Antibody Fv variants against a copper-binding protein

The target is a copper-binding protein from Alphaproteobacteria.

Target sequence: MTRSESLMLASLALTFPAATLAGQPDWSHPMPVHVDLSSFKFAPATIRLKAGQPVLLHLVNASSGGHDFTAKDFFAAASVRSSDAAKISKGSIEVAGHQSAEVALVPKAGRYSLRCSHAFHSTLGMKGTILVQ

Starting Fv, with heavy and light chains each numbered sequentially: VH: EVQLVQSGAEVKKPGESLKISCKGSGYTNVNYFIGWVRQMPGKGLEWMGIIIMENGVARYSPSFQGQVTISADKSITTAYLQWSSLKASDTAMYYCARHDSNTKSGFDHWGQGTLVTVSS VL: DIVMTQTPLSSPVTLGQPASISCRSSQSLVLSDGVNLLYWLQQRPGQPPRLLIYEASNRYSGVPDRFSGSGAGTDFTLKISRVEAEDVGVYYCMQGFQHPVTFGGGTKVEIK

The two are predicted to dock like this:
């Protein structure tokens, strides 16, 4: 029984810091980030995130027409929770009229373009910026 | 079948007002845009602006901002193009076009055109 | 504003022969997802414009397969593989990438 006591102390000291920094993101308490999709804008149009901080991206489309959240370089650079990966197709999350979507991710530092890819929506102003600092 | 029918040809004098119409049929939702396009005699196409039928908001190309008014009455599926004071340089063919905002195809249905002639 | 430049201005073609129309934009029309917001319209004599091609290369419903679009970024092409009498008219490219929407100057296709 004495061998387990020594391993517990050494294991805790060596495992805890390394696993937290280098390993899997902590998905237990992602910071909620709310974005409204409407005809034709994102609110907020500039989304400010902290690099390395897990977020829960909550996209809400209260309009009757479909919209999407297209940010190819942002999603490609981010670490997306594996259970949410299928919600992103070709760097885009589609949100039907009167629907919402949630994706948890860890963003990477950078400035990224955001737009709706539905024809003429970005032309009419449905675009934004994601700032990860 | 989606159709856009425009109001008839107009012969006007400089300084007169005018409102032309674009009436749609063959659809039941309000999730579409109506665009207005000018074609001056013997010239190419010029985009004037778009109206969002869902909320009635118009977006103008800069050269037409303040020169025309685009409006709609969605209860009768109709968009309008209006001048408060016509100029001879407003002589042109005017087209309306519809884009279903839920598709990728863009402006896929066009009206027959309204010829506006402004002469002194 | 995005300037759209078409060449040639006029394309006289022998019936049954190919035609090729170039459109260049003053800046890239490619979205972050790789889609190019470039459209081709046909205007037959005395008629309204008609959509032929959307998103650079997709043929609109009811458009004959002799029409094809290609290109990306700033350089786009419309091809008619075998020109028919009904293809006479003016062809316009149009960008939907940013406000304001702009057209090319047009290319007249005619039978010689």
């Amino acid at each position: 029984m004495t061998r387990s006591e020594s391993l517990m102390l050494a294991s805790l000291a060596l495992t805890f810091p390394a696993a937290t920094l280098a390993g899997q993101p902590d998905w237990s308490h992602p910071m909620p980030v709310h974005v409204d999709l409407s005809s034709f804008k994102f609110a907020p149009a500039t989304i400010r995130l902290k690099a390395g901080q897990p977020v829960l991206l909550h996209l809400v489309n209260a309009s009757s027409g479909g919209h999407d959240f297209t940010a190819k370089d942002f999603f490609a650079a981010a670490s997306v929770r594996s259970s949410d990966a299928a919600k992103i197709s070709k760097g885009s999350i589609e949100v039907a009229g009167h629907q919402s979507a949630e994706v948890a991710l860890v963003p990477k530092a950078g400035r990224y373009s955001l737009r709706c890819s539905h024809a003429f929506h970005s032309t009419l102003g449905m675009k934004g910026t994601i700032l990860v600092q | 079948e989606v159709q856009l029918v425009q109001s008839g040809a107009e012969v006007k004098k400089p300084g007169e007002s005018l409102k032309i119409s674009c009436k749609g049929s063959g659809y039941t939702n309000v999730n579409y845009f109506i665009g207005w396009v000018r074609q001056m005699p013997g010239k190419g196409l010029e985009w004037m602006g778009i109206i969002i039928m869902e909320n009635g908001v118009a977006r103008y190309s800069p050269s037409f901002q303040g020169q025309v008014t685009i409006s709609a009455d969605k209860s009768i599926t109709t968009a309008y193009l209006q001048w408060s004071s016509l100029k001879a340089s407003d002589t042109a063919m005017y087209y309306c076009a519809r884009h279903d905002s839920n598709t990728k195809s863009g402006f896929d249905h066009w009206g027959q055109g309204t010829l506006v002639t402004v002469s002194s | 504003d995005i300037v759209m430049t078409q060449t040639p201005l006029s394309s006289p073609v022998t019936l049954g022969q190919p035609a090729s129309i170039s459109c260049r934009s003053s800046q890239s029309l490619v979205l972050s997802d790789g889609v190019n917001l470039l459209y081709w319209l046909q205007q037959r004599p005395g008629q309204p414009p008609r959509l032929l091609i959307y998103e650079a290369s997709n043929r609109y419903s009811g458009v004959p397969d002799r029409f094809s679009g290609s290109g990306a970024g700033t350089d786009f092409t419309l091809k008619i593989s075998r020109v028919e009498a009904e293809d006479v008219g003016v062809y316009y490219c149009m960008q939907g990438f940013q406000h304001p929407v702009t057209f090319g100057g047009g290319t007249k296709v005619e039978i010689k």

All structures and effects on binding are computed rather than measured, with each variant judged by how a model scores its interface.

1. Tyrosine in place of light Gln98 leaves predicted binding about level with the starting design, which remains the current lead. Glutamine only grazes target Thr123, and tyrosine grazes both Thr123 and Lys127. The ring seems to find little to rest against at this edge of the site.

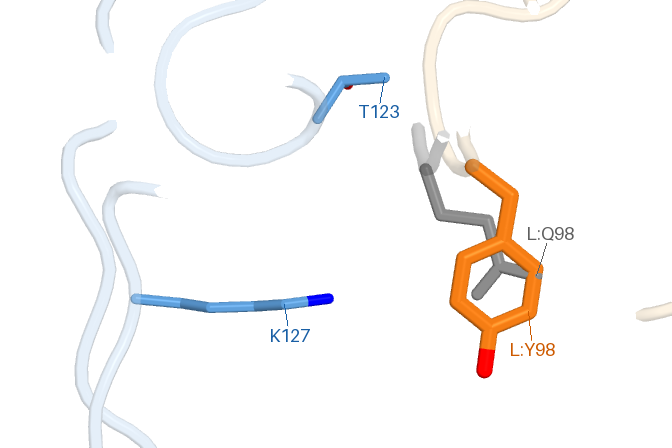
Tyrosine (orange) in place of light Gln98 (gray), with target Thr123 and Lys127 in blue. In every panel, a dashed line is a polar contact in that particular model; only those that persist from model to model count as bonds in the text.

2. With leucine in place of heavy Ile50, the score is essentially unchanged, and isoleucine stays. Isoleucine rests against target Leu124, whereas leucine makes no consistent contact, which suggests that this particular packing contributes little.

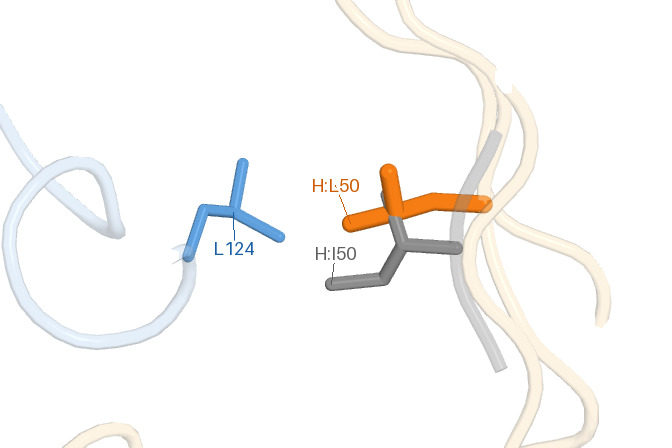
Leucine in place of heavy Ile50, with target Leu124.

3. The variant with glutamate in place of light Leu31 is predicted to bind far more tightly and becomes the current lead. Glutamate keeps leucine's packing against target Arg115 and adds a hydrogen bond to target Ser122. Elsewhere, heavy Ser101 gains a hydrogen bond to target His121, while heavy Arg59 loses one to the backbone of target Leu124. A polar side chain probably suits the arginine and serine better than a hydrocarbon does.

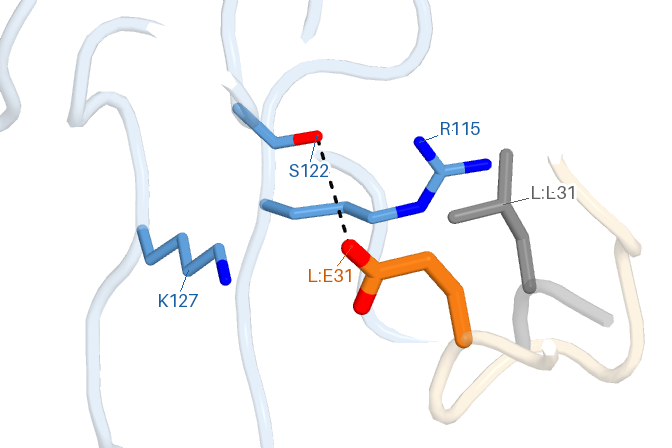
Glutamate in place of light Leu31, with target Arg115, Ser122 and Lys127.

4. Glutamine in place of heavy Gly106 is far inferior by the score and is dropped. Glycine just brushes target Ala119 and Phe120. Glutamine packs against that phenylalanine, but heavy Ser101 loses its hydrogen bonds to target His121, and heavy Ile52 comes away from target Leu124. Fitting a long polar side chain here may shift the neighbouring loops.

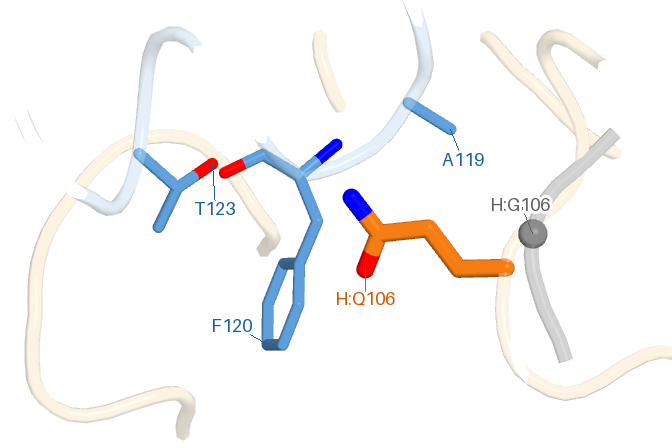
Glutamine in place of heavy Gly106, with target Ala119, Phe120 and Thr123.

5. Histidine in place of light Tyr39, together with lysine in place of light Glu55, gives a variant predicted to bind far more weakly. Neither is kept. In the current lead, the tyrosine lies against target Phe120 and the glutamate skims target Ser117. The model cannot place the variant reliably, so there are no new contacts to explain the loss or assign it to either mutation.

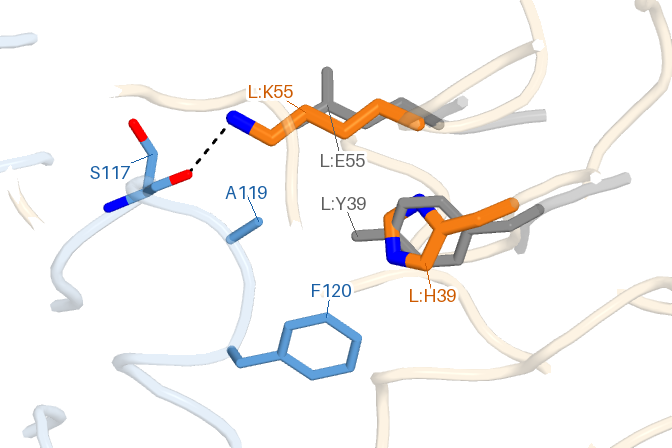
Histidine in place of light Tyr39 and lysine in place of light Glu55, with target Ser117, Ala119 and Phe120.

6. Serine in place of heavy His99 and tyrosine in place of light Gly96 are together superior by the score, and both enter the current lead. Histidine packs against target Ala119 and Phe120 and hydrogen-bonds to the alanine's backbone, while serine scarcely reaches either. Tyrosine adds packing on target Phe120 and preserves glycine's backbone hydrogen bond to target Thr123. Heavy Phe33 now meets target His121 and heavy Arg59 regains its bond to target Leu124, although heavy Ser101 and light Glu31 each lose a hydrogen bond. Redistributing bulk around target Phe120 may improve the fit, but neither mutation can be credited alone.

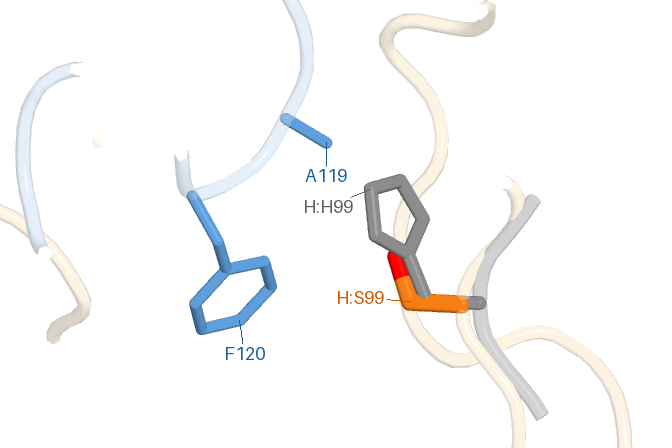
Serine in place of heavy His99, with target Ala119 and Phe120.

7. With threonine in place of light Tyr96 and leucine in place of light His99, the Fv is predicted to bind more tightly, making it the current lead. Threonine retains both the packing on target Phe120 and the backbone bond to target Thr123, so neither requires a ring. Leucine settles against that target threonine, which histidine only brushes in the preceding lead. Target Phe120 gains heavy Ile50 and Ser99 as packing partners and loses light Tyr39 and Met94, while heavy Ser101 recovers its side-chain bond to target His121. The pair may help by reseating the target loop between the chains.

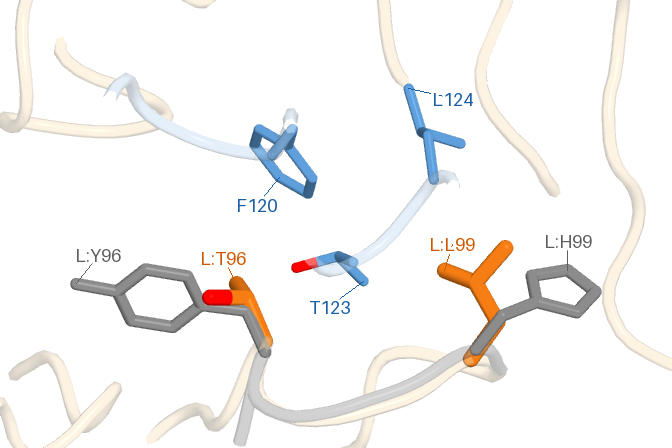
Threonine in place of light Tyr96 and leucine in place of light His99, with target Phe120, Thr123 and Leu124.

8. Tyrosine in place of light Ser32 plus asparagine in place of light Asp33 is far inferior by the score, so the current lead stands. Serine has only glancing contact with target Ser113 and Arg115, whereas tyrosine packs against Ser113 and Asp73 and hydrogen-bonds to the latter. Asparagine still engages target Lys72 but gives up aspartate's packing on target Thr70 and Arg115, along with its salt bridge to that arginine. Light Glu31 switches its own salt bridge from target Lys127 to Arg115. Losing a negative charge beside this basic patch is a plausible cause, though the bulky tyrosine could also contribute.

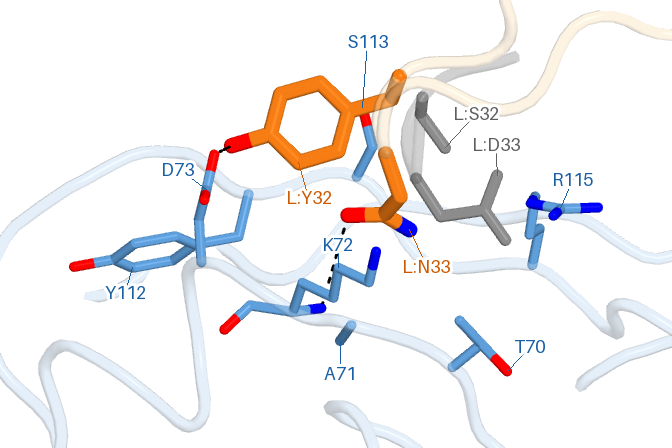
Tyrosine in place of light Ser32 and asparagine in place of light Asp33, with target Thr70, Lys72, Asp73, Ser113 and Arg115.

9. A variant carrying aspartate in place of heavy Phe33 and lysine in place of heavy Ser101 is predicted to bind more weakly and is set aside. The phenylalanine packs against target Phe40, Phe120, His121 and Leu124, a surface that aspartate hardly reaches. Lysine keeps serine's backbone bonds to target His118 and His121 and trades its side-chain bond for packing on target Phe40 and His121. Heavy Ile52 also loses target Leu124. Replacing a ring with a charge beside this largely hydrophobic patch is probably costly, but the two effects are not separated.

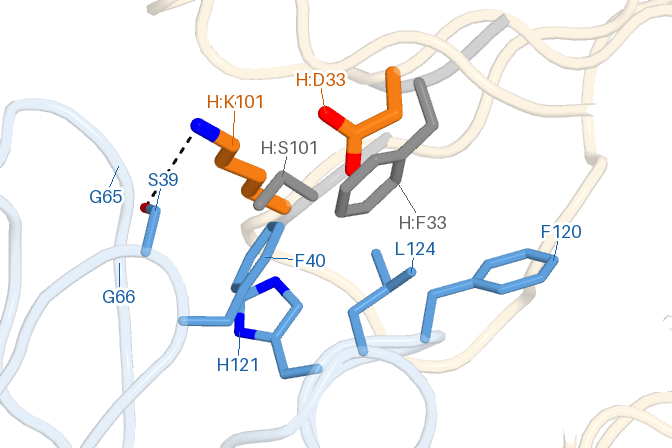
Aspartate in place of heavy Phe33 and lysine in place of heavy Ser101, with target Phe40, Phe120, His121 and Leu124.

10. Valine in place of heavy Ile52 and histidine in place of light Glu31 make little difference to the score, and neither is adopted. Valine holds target Phe40 but not Leu124. Histidine, like glutamate, packs against target Arg115 and hydrogen-bonds to Ser122, though it lacks the salt bridge to Lys127, and light Asp33 stops packing on the arginine. This suggests that polarity matters more than negative charge at light position 31.

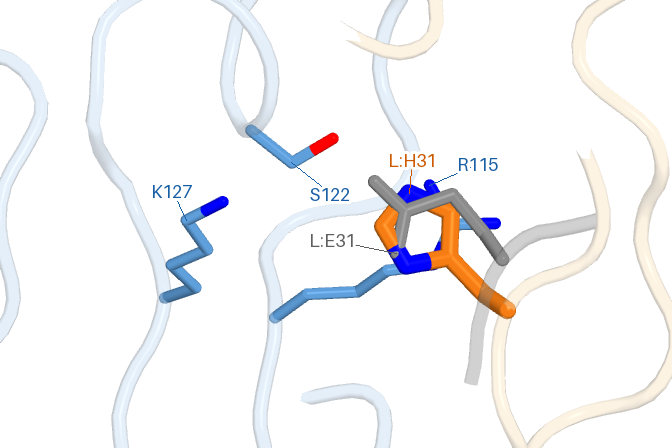
Histidine in place of light Glu31, with target Arg115, Ser122 and Lys127.

11. With isoleucine in place of both light Val35 and light Val101, predicted binding stays about the same, and the valines remain. Light position 35 merely skims target Arg115 with either side chain. Light Ile101 turns a faint contact with target Phe120 into real packing, without evident benefit.

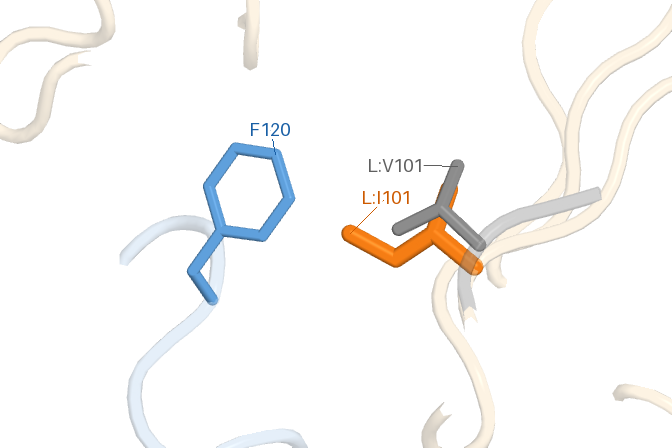
Isoleucine in place of light Val101, with target Phe120.

12. Proline in place of heavy Gly106 scores on a par with the current lead and is not carried forward. It packs against target Ala119 and Phe120, which glycine only brushes, and light Val101 also closes on that phenylalanine. Unlike glutamine, tested in an earlier lead, proline leaves the bonds from heavy Ser101 intact, perhaps because it is compact.

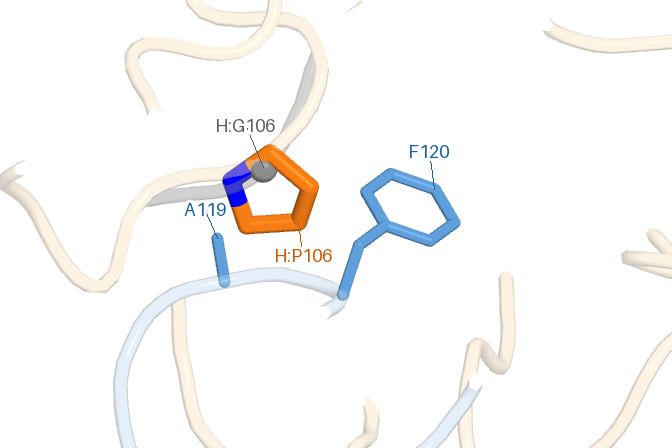
Proline in place of heavy Gly106, with target Ala119 and Phe120.

13. Methionine in place of heavy Ser99, paired with arginine in place of heavy Asn102, is inferior by the score, and both are discarded. Methionine extends serine's packing on target Phe120 to Ala119. Arginine forfeits asparagine's hydrogen bond to the backbone of target Gly66 and only grazes His118. Light Leu99 and Val101 gain packing on target Phe120, but heavy Phe107 loses it, and heavy Ser101 exchanges a hydrogen bond to target His121 for packing. Lost bonds or crowding could each account for the decline.

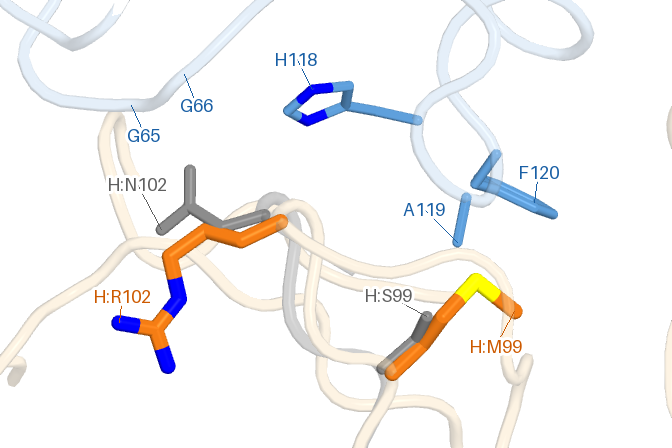
Methionine in place of heavy Ser99 and arginine in place of heavy Asn102, with target Gly66, His118, Ala119 and Phe120.

14. Leucine in place of heavy Phe33 with glutamine in place of light Leu37 is predicted to bind about as tightly as the current lead, which is retained. Heavy Leu33 still covers target Phe40, Phe120 and Leu124, though not His121, so an aliphatic side chain appears sufficient. Light position 37 remains at the fringe of target Arg115, Ser122 and Thr123. Heavy Ser101 loses its side-chain bond to target His121, and the salt bridge from light Glu31 moves from target Lys127 to Arg115, at no apparent net cost.

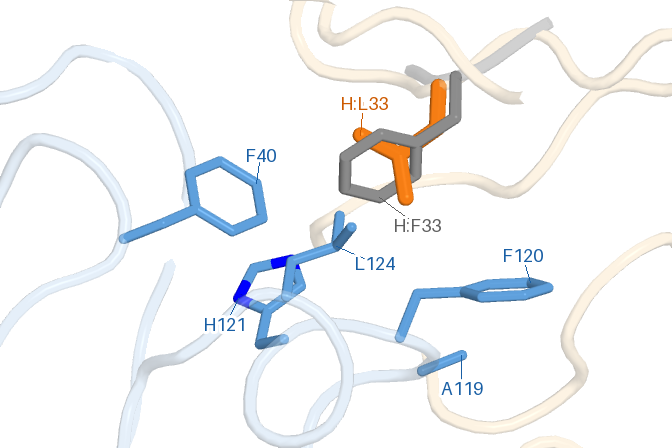
Leucine in place of heavy Phe33, with target Phe40, Phe120, His121 and Leu124.

The best design overall is variant 7, which is predicted to bind far more tightly than the start and has a confidently modelled interface. It carries heavy Ser99 and light Glu31, Thr96 and Leu99.

Final sequence: VH: EVQLVQSGAEVKKPGESLKISCKGSGYTNVNYFIGWVRQMPGKGLEWMGIIIMENGVARYSPSFQGQVTISADKSITTAYLQWSSLKASDTAMYYCARSDSNTKSGFDHWGQGTLVTVSS VL: DIVMTQTPLSSPVTLGQPASISCRSSQSLVESDGVNLLYWLQQRPGQPPRLLIYEASNRYSGVPDRFSGSGAGTDFTLKISRVEAEDVGVYYCMQTFQLPVTFGGGTKVEIK

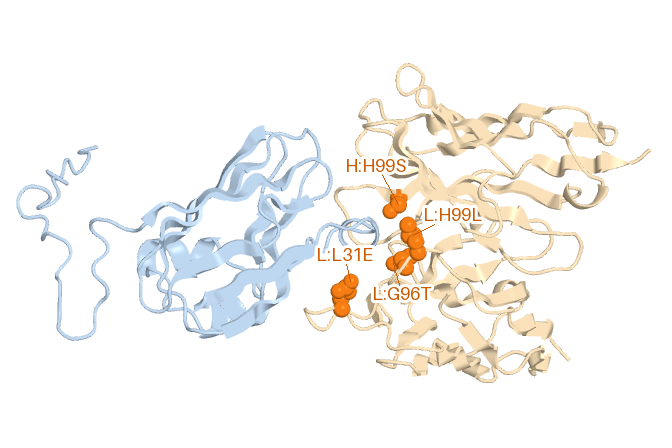
The whole final complex, with the target pale blue, the binder pale orange and side chains that differ from the start as orange spheres.

The predictions favor a largely hydrophobic surface against target Phe40, Phe120 and Leu124, supplied by heavy Phe33, Ile50, Ile52 and Phe107, with leucine tolerated at heavy position 33. Around target Phe120 and Thr123, they favor a small residue at heavy position 99, threonine at light 96 and leucine at light 99, although these preferences all come from paired mutations. Further packing on target Phe120 brings no clear gain.

Facing target Lys72, Arg115, Ser122 and Lys127, they favor a hydrogen-bonding side chain at light position 31, the only improvement traced to a single mutation, and probably an acid at light 33. Heavy Asn31, Ser101 and Asn102 supply hydrogen bonds to the target loops around Gly65 and His121.

The predictions argue against leucine at light position 31 and glutamine at heavy 106. On the less certain evidence of paired changes, they also disfavor an acid at heavy 33, long side chains at heavy 99 and 102, tyrosine at light 32 with a neutral light 33, and histidine at light 39 with lysine at light 55.